# Antibody variants against a helical surface of P56860

The binder, an antibody Fv, covers a mostly helical surface of the protein with UniProt accession P56860. Two stretches that lie far apart in the target's sequence form this site, mixing acidic side chains with alanines, prolines, an arginine and a phenylalanine.

Target sequence: MMTAEVRTPEQGGGPLTTEPRAPRSAPGHADASAPAFGPETDPRDIIRWALAAHPDLLMPSAFNLNGVVLLDLAAQAGYRGEVVFVDTGYHFPETLATRDRLESRYPELTFVTLNAGASPDDGQTPPDLYASDPDACCAARKVDPLQRYLKEQGPSALLNARSRDQASTRADIPFVEEGGARRRVNPLAHWTREQLEAYAAEHDLPVNPLYFDGFLSIGCWPCTRAVKPGEDARAGRWAGKGKTECGLWQGENKL

Starting design: VH: QVQLVQSGAEVKKPGASVKLSCKASGYTFTFYEINWVRQAPGKGLEWIARINPYSGSTYYNEKFKGRATLTADKSTSTAYMQLSSLRSEDTAVYFCARDWWYYGMDVWGQGTTVTVSS VL: DIVMTQSPSSLSASVGDRVTITCKASQDIRNYVAWYQQKPGKAPKALIYAASSLQSGVPDRFTGSGSGTDFTLTISSLQPEDFADYFCQQYNSEPYTFGGGTKVEIK

The predicted pose of the binder on its target:
Amino acid sequence: MMTAEVRTPEQGGGPLTTEPRAPRSAPGHADASAPAFGPETDPRDIIRWALAAHPDLLMPSAFNLNGVVLLDLAAQAGYRGEVVFVDTGYHFPETLATRDRLESRYPELTFVTLNAGASPDDGQTPPDLYASDPDACCAARKVDPLQRYLKEQGPSALLNARSRDQASTRADIPFVEEGGARRRVNPLAHWTREQLEAYAAEHDLPVNPLYFDGFLSIGCWPCTRAVKPGEDARAGRWAGKGKTECGLWQGENKL
Amino acid sequence: QVQLVQSGAEVKKPGASVKLSCKASGYTFTFYEINWVRQAPGKGLEWIARINPYSGSTYYNEKFKGRATLTADKSTSTAYMQLSSLRSEDTAVYFCARDWWYYGMDVWGQGTTVTVSS
Amino acid sequence: DIVMTQSPSSLSASVGDRVTITCKASQDIRNYVAWYQQKPGKAPKALIYAASSLQSGVPDRFTGSGSGTDFTLTISSLQPEDFADYFCQQYNSEPYTFGGGTKVEIK
């Protein structure tokens, strides 16, 4: 097997004391800065860049509208890795059905379901923790299983379906977040709800049926209600609990 | 009142085509898929195809691919099925039914009898 | 294509009887089974979706159960209006397929 070594042109001048070598990317290694992406950038171009920069890219998904759109775009862009879903034991049947339909539609992807360690009656998690301490419930049943898996797999980047239009807490999400244990790529950062809905309809994507019953942000059944017209999309999450985000995006649990 | 109202009975000769209609009311037409299912006299149910009225996307049972054509008109909330090259074994009652996949086919039209005879 | 084998093909029963109809899928279809009732000259009426979930307006004497490949429709106390044909249907994957039907006749 022959590999060609590529050399960049060097600048002229007198004797060189110290000159940086031209950057080289090893095949399959991510060492390049993200391009300047903008509101008009096709999400598939962002995903293609992420795949080239991070061959170990992983995609967590809860199979909401954003997640389903991202999954289709990623498959088109050449993603063939894992789609990681946490089964908390509290998902709506409609959410599990959406996962099952997506598994059938994308046989080229590997769907990984992480068990939160038990059903709600496992004897280790209080049966009503979701009501009394939703942050502790989310940590035990969603955040901790995902963090453990990510630590074991060690991906250098995640492909996330977040967009700025989802909620007020997400209004400043960049295309690429540096820092933390790994880079986070948000190809849909500038897409609107209308663009997501139009894409899903145009491509005949499986969308969680509860979405059409006013469930604009769908999590686990104990913490989700239909959103009233004019409310923030995530207002149906943890109604009356003062919580608007899962711990996945907060503090040291930030993925 | 969610309803699917189908066109009237048809009598056709072998080799002809038929175009059946299914008019929806009482719900947002583009939110549900429309399935076509037939039942020959004294026989069970046979799924033909489905259409997404929003995108026009279709999926055909291979048995009918090339003969069945599904369309939808968003402006009239009407789905259509054309079946070509009719044979005597196409004699059946043809139903349309809406579904939102997980919830199954929850509302059916009254059926259209198609008789194919020489 | 997924074959749905429905049994029995017919049965005779009296008002008040408990009636059980079975469907066996040729492969794992999770719980994506629906059940329909059909009276002569009428369209099918939806009874059950997702193996065990009751359609709106359907009496609770109808129960569905099963997962994987084996599914059951039970009518706990047969009523005069329940004498009809019954069909199972899988919608796990296209093409969607129906069982052969069960005629429930008055004894």

Numbering runs sequentially along each chain and follows no antibody convention. Nothing here is assayed: all structures and effects on binding are a model's predictions. Each variant is made from the best design so far, the incumbent, and compared with it.

## Heavy CDR2 and the target from Ala201 to Asp213

Heavy Ser55Asn changes a small residue that rests against target Glu202. The modelled interaction gets much weaker. The variant cannot be placed reliably on the target, so its contacts are unknown, though this part of the loop may have little room for a larger side chain.

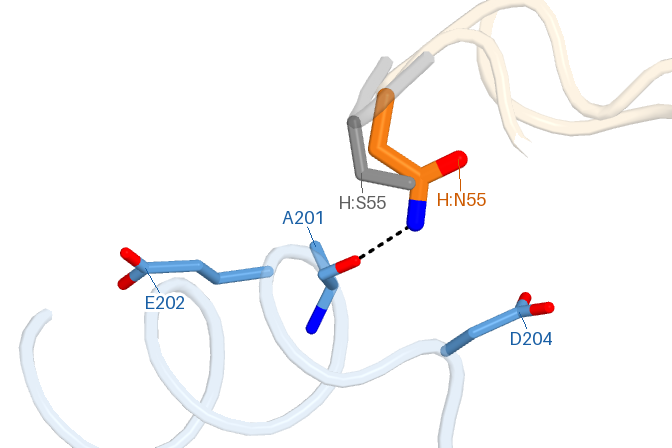
Heavy Ser55Asn, with the old side chain in gray, the new one in orange, and target Ala201, Glu202 and Asp204 in blue. The close-ups each come from a single predicted structure, whose polar contacts are dashed; only those that persist from model to model count as bonds in the text.

Next door, heavy Tyr54Ile replaces a ring lying on target Ala201. Again the modelled interaction is far weaker than the starting design's. No dependable pose emerges; a plausible reading is that short, branched isoleucine cannot cover the helix as a flat aromatic does.

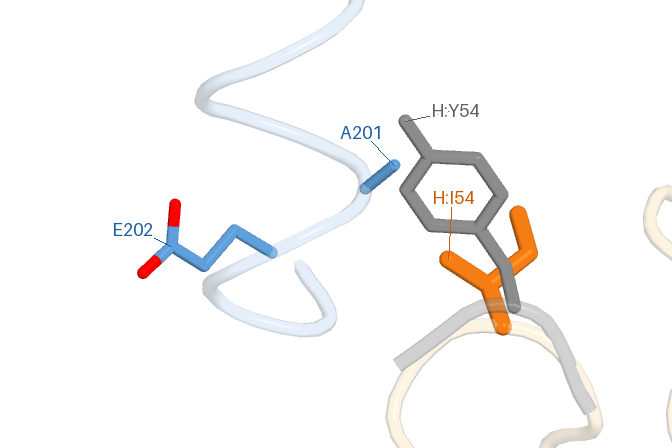
Heavy Tyr54Ile beside target Ala201 and Glu202.

Heavy Ser55Gly/Trp100Arg alters both the serine on target Glu202 and a CDR3 tryptophan that sits against target Pro209 and Phe212. The modelled interaction gets stronger, and this variant becomes the incumbent. Heavy Gly55 only grazes target Ala201, while heavy Arg100 keeps the tryptophan's partners and adds a salt bridge to target Asp213. Arginine's long stem and charged tip seem suited to a nonpolar patch with an acidic rim, but neither mutation is tested alone, so the credit cannot be divided.

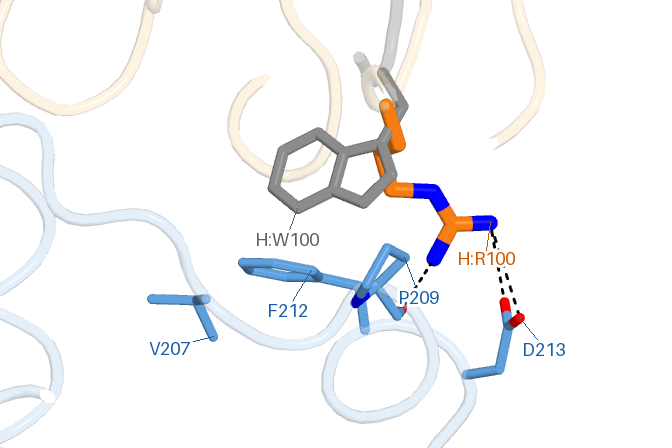
Heavy Trp100Arg with target Val207, Pro209, Phe212 and Asp213.

## Heavy CDR3, light CDR1 and the helix around target Ala97

Heavy Tyr103Gln replaces a tyrosine that hydrogen-bonds to target Glu94 and leans on both that residue and target Pro209. The result is a much weaker modelled interaction, with no trustworthy placement. Glutamine can still form hydrogen bonds, which suggests that the missing piece is the ring spanning both stretches of the site.

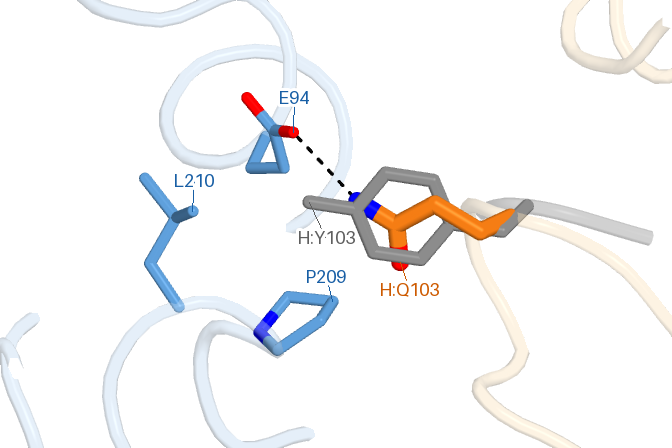
Heavy Tyr103Gln near target Glu94, Pro209 and Leu210.

The variant heavy Trp101Asp/light Arg30Lys involves both chains. In the incumbent, heavy Trp101 covers target Ala97 and Arg101, and light Arg30 lies against target Asp100 and forms a salt bridge with it. The modelled interaction weakens sharply, and the pose becomes uncertain. Trading a large ring for a small acid near an acidic surface looks harsher than swapping one base for another, although either mutation could contribute.

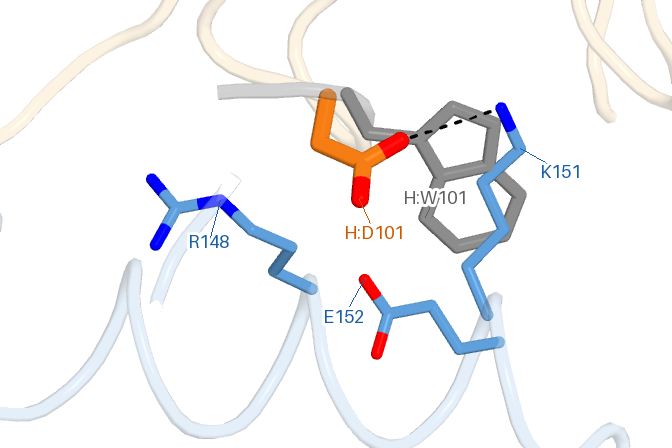
Heavy Trp101Asp, with the previous binder overlaid on the new pose and target Arg148, Lys151 and Glu152 drawn.

Heavy Tyr102Asn changes the side chain that touches target Pro93, Glu94 and Ala97. Here too the modelled interaction becomes far weaker, leaving heavy Ser55Gly/Trp100Arg as the incumbent. No reliable contacts can be read, but a small polar amide is probably a poor cover for proline and alanine.

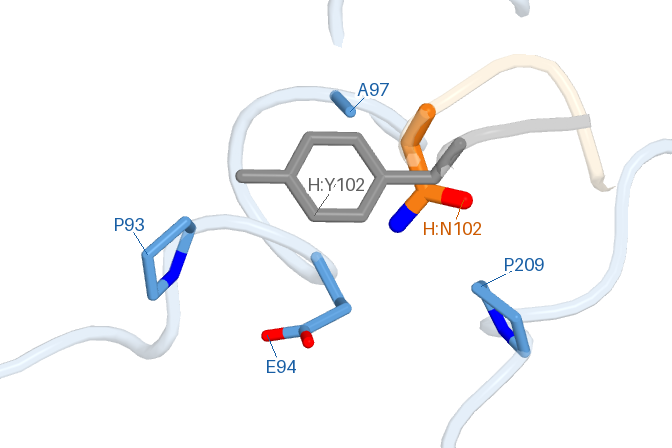
Heavy Tyr102Asn with target Pro93, Glu94, Ala97 and Pro209.

## Heavy CDR1 and CDR2 around target Ala201, Asp204 and Phe212

In heavy Phe31Tyr/Tyr54Trp, the outgoing phenylalanine touches target Phe212 and the outgoing tyrosine touches target Ala201. The modelled interaction gets much stronger, and both mutations are carried forward. Heavy Tyr31 keeps the same partner, whereas heavy Trp54 spreads across target Glu197, Ala200, Ala201, Val207 and Phe212. Alanines leave a helix face open to a broad ring, so the indole is a likely source of the gain, though this pair alone cannot establish that.

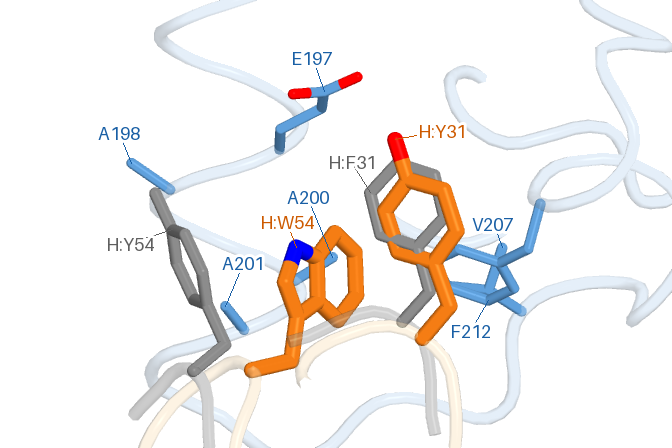
Heavy Phe31Tyr/Tyr54Trp with target Glu197, Ala198, Ala200, Ala201, Val207 and Phe212.

Heavy Glu33Trp removes a negative charge that sits close to another, target Asp204. The modelled interaction is about as strong as before, and the incumbent stays. Heavy Trp33 rests on target Arg101, which is no longer close to heavy Arg50. Light Arg30 moves away from the like charge of target Arg7 but also loses a hydrogen bond to target Ser104. These gains and losses may cancel.

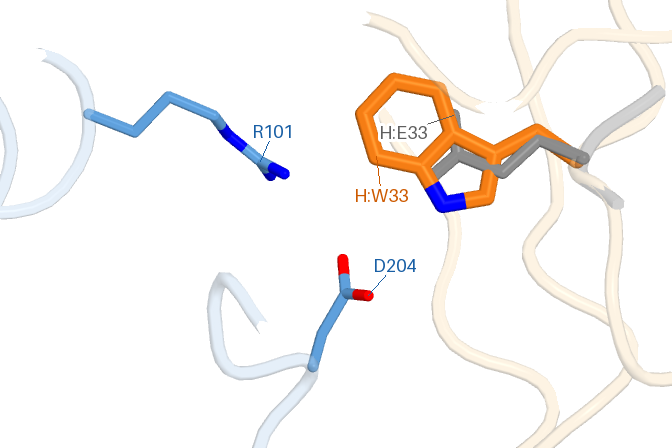
Heavy Glu33Trp beside target Arg101 and Asp204.

Heavy Glu33His puts a smaller, polar ring in place of the same glutamate near target Asp204. This leaves the modelled interaction essentially unchanged, and the mutation is not kept. Heavy His33 hydrogen-bonds to target Asp204, heavy Asn52 settles against that aspartate, and heavy Ser57 bonds to the backbone of target Glu202. The contacts look favorable and do not explain the flat result.

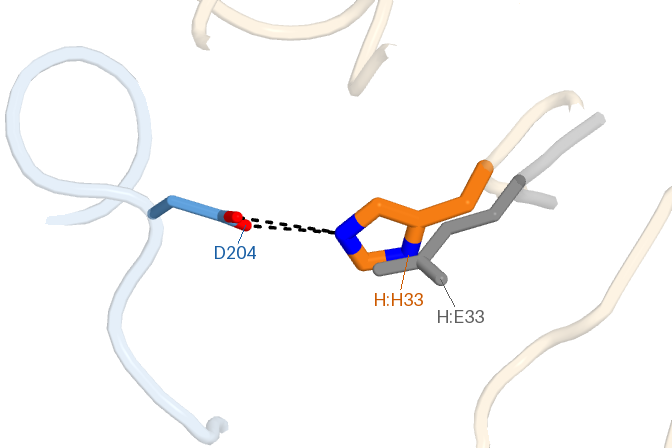
Heavy Glu33His beside target Asp204.

Heavy Arg50Thr takes out an arginine that forms a salt bridge with target Asp204 while lying near the like charge of target Arg101. A much weaker modelled interaction follows, without a credible pose. The salt bridge is presumably worth more than the nearby repulsion costs.

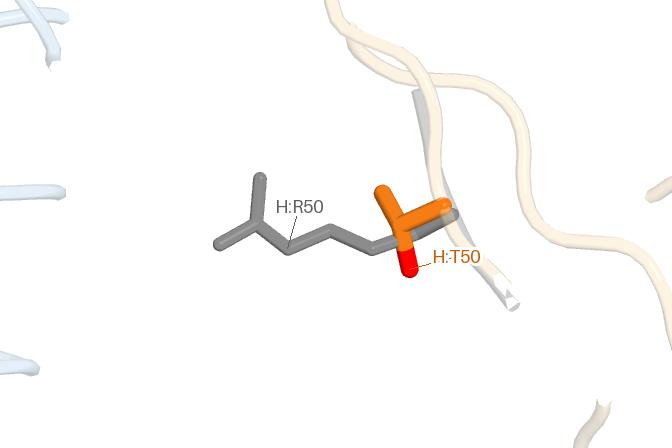
Heavy Arg50Thr, with the previous binder overlaid on the new pose and no target residue near enough to draw.

Heavy Trp54Tyr returns the indole covering target Glu197, Ala200, Ala201, Val207 and Phe212 to the starting residue, with heavy Tyr31 still in place. The modelled interaction gets far weaker, so tryptophan stays. The tyrosine reaches only target Ala198 and Ala201. This isolates heavy position 54 and supports the idea that the wider ring accounts for much of the earlier paired gain.

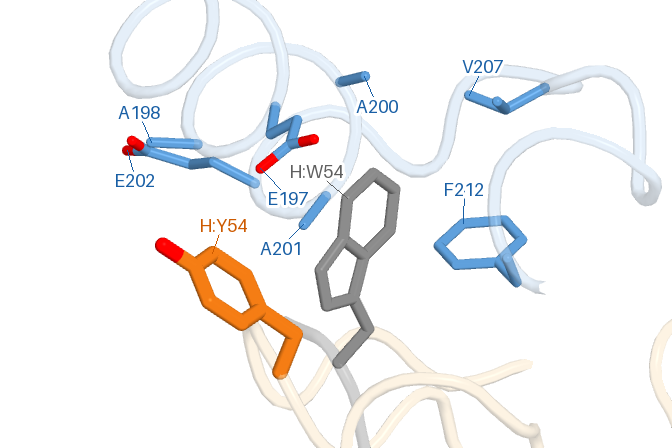
Heavy Trp54Tyr with target Glu197, Ala198, Ala200, Ala201, Glu202, Val207 and Phe212.

Heavy Glu33Tyr again replaces the glutamate next to target Asp204. The modelled interaction gets slightly stronger, making this the incumbent. Heavy Tyr33 lies against target Asp204 and hydrogen-bonds to both it and target Arg101. Backbone hydrogen bonds also appear, from heavy Ser57 to target Glu202 and from light Arg30 to target Asp100. Since tryptophan and histidine remove the same charge without benefit, the small advantage may come from a hydroxyl that links the target's acid and base.

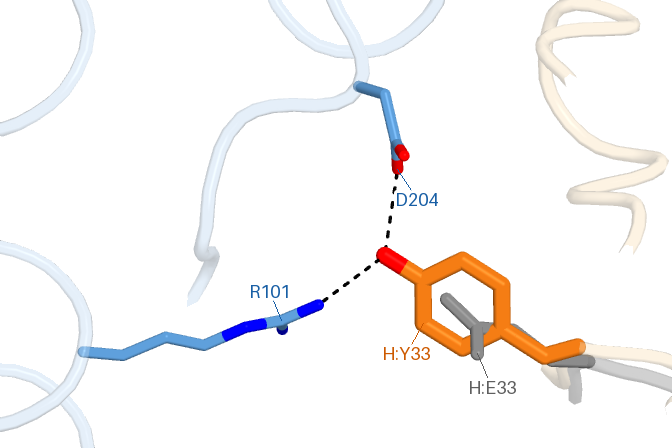
Heavy Glu33Tyr with target Arg101 and Asp204.

Heavy Tyr33His/Arg50Lys changes that linking tyrosine together with the arginine paired with target Asp204. The modelled interaction weakens, and neither mutation is retained. Heavy His33 bonds to target Asp204 but not to target Arg101, and heavy Lys50 lacks the salt bridge while staying near that arginine's like charge. Heavy Asn52 and Tyr59 gain contacts with the aspartate, and light Arg30 loses its backbone bond. The missing salt bridge is a likely cause, in line with heavy Arg50Thr, but the histidine may share the cost.

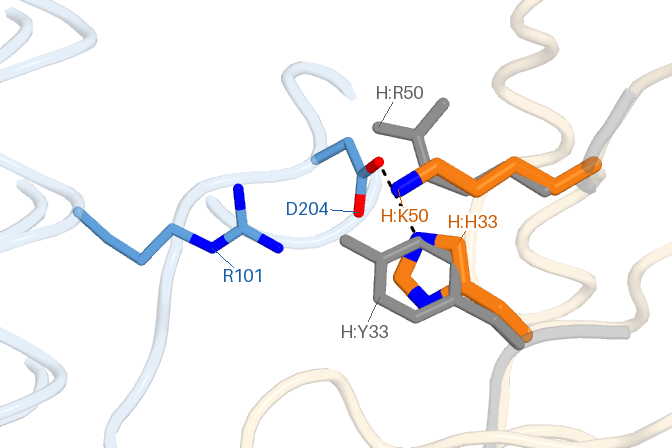
Heavy Tyr33His/Arg50Lys near target Arg101 and Asp204.

## Heavy CDR3 at target Pro93

Heavy Tyr102Ile puts an aliphatic side chain where the ring meets target Pro93, Glu94 and Ala97. The modelled interaction holds about level, and the incumbent is unchanged. Isoleucine touches the same residues. Elsewhere, heavy Ser57 loses its backbone bond, heavy Arg100 leaves target Phe212, and heavy Arg50 is no longer near target Arg101. Set beside the asparagine variant, this suggests that the position needs nonpolar bulk, which need not be aromatic.

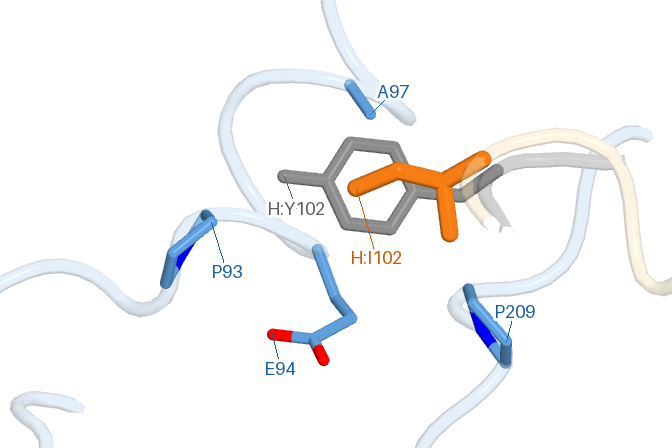
Heavy Tyr102Ile with target Pro93, Glu94, Ala97 and Pro209.

## The whole interface

The best design of the series carries heavy Phe31Tyr/Glu33Tyr/Tyr54Trp/Ser55Gly/Trp100Arg and the original light chain. Its interface is predicted with confidence, and its modelled interaction is much stronger than the starting design's.

Final design: VH: QVQLVQSGAEVKKPGASVKLSCKASGYTFTYYYINWVRQAPGKGLEWIARINPWGGSTYYNEKFKGRATLTADKSTSTAYMQLSSLRSEDTAVYFCARDRWYYGMDVWGQGTTVTVSS VL: DIVMTQSPSSLSASVGDRVTITCKASQDIRNYVAWYQQKPGKAPKALIYAASSLQSGVPDRFTGSGSGTDFTLTISSLQPEDFADYFCQQYNSEPYTFGGGTKVEIK

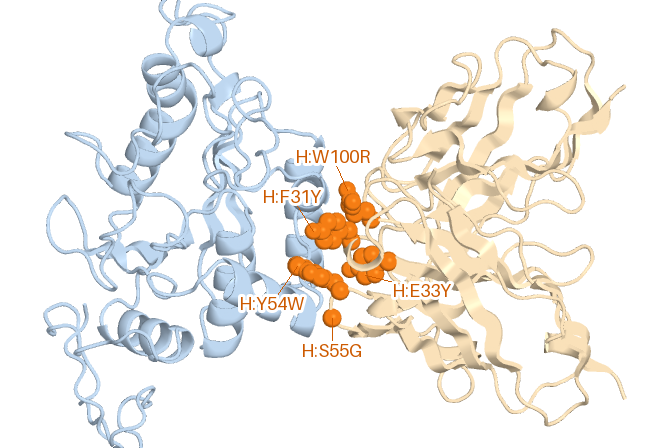
The final complex, with the target in pale blue, the binder in pale orange and the side chains that differ from the start as orange spheres.

The predictions favor broad side chains over the target's exposed alanines and prolines. The clearest case is tryptophan at heavy 54, reaching from target Ala201 to Phe212. On the other helix, they favor tyrosine or isoleucine at heavy 102 and tyrosine at heavy 103. Tryptophan at heavy 101 and arginine at light 30 also appear worth keeping, though they are only changed together.

Around target Asp204, the predictions favor arginine at heavy 50 for the salt bridge and, by a small margin, tyrosine at heavy 33. Arginine at heavy 100, reaching target Asp213, is supported in combination with glycine at heavy 55, while tyrosine at heavy 31 has no demonstrated benefit of its own. The predictions argue against asparagine at heavy 55, a smaller side chain at heavy 54, shortening heavy Arg50, and trading the rings at heavy 101 to 103 for smaller polar groups.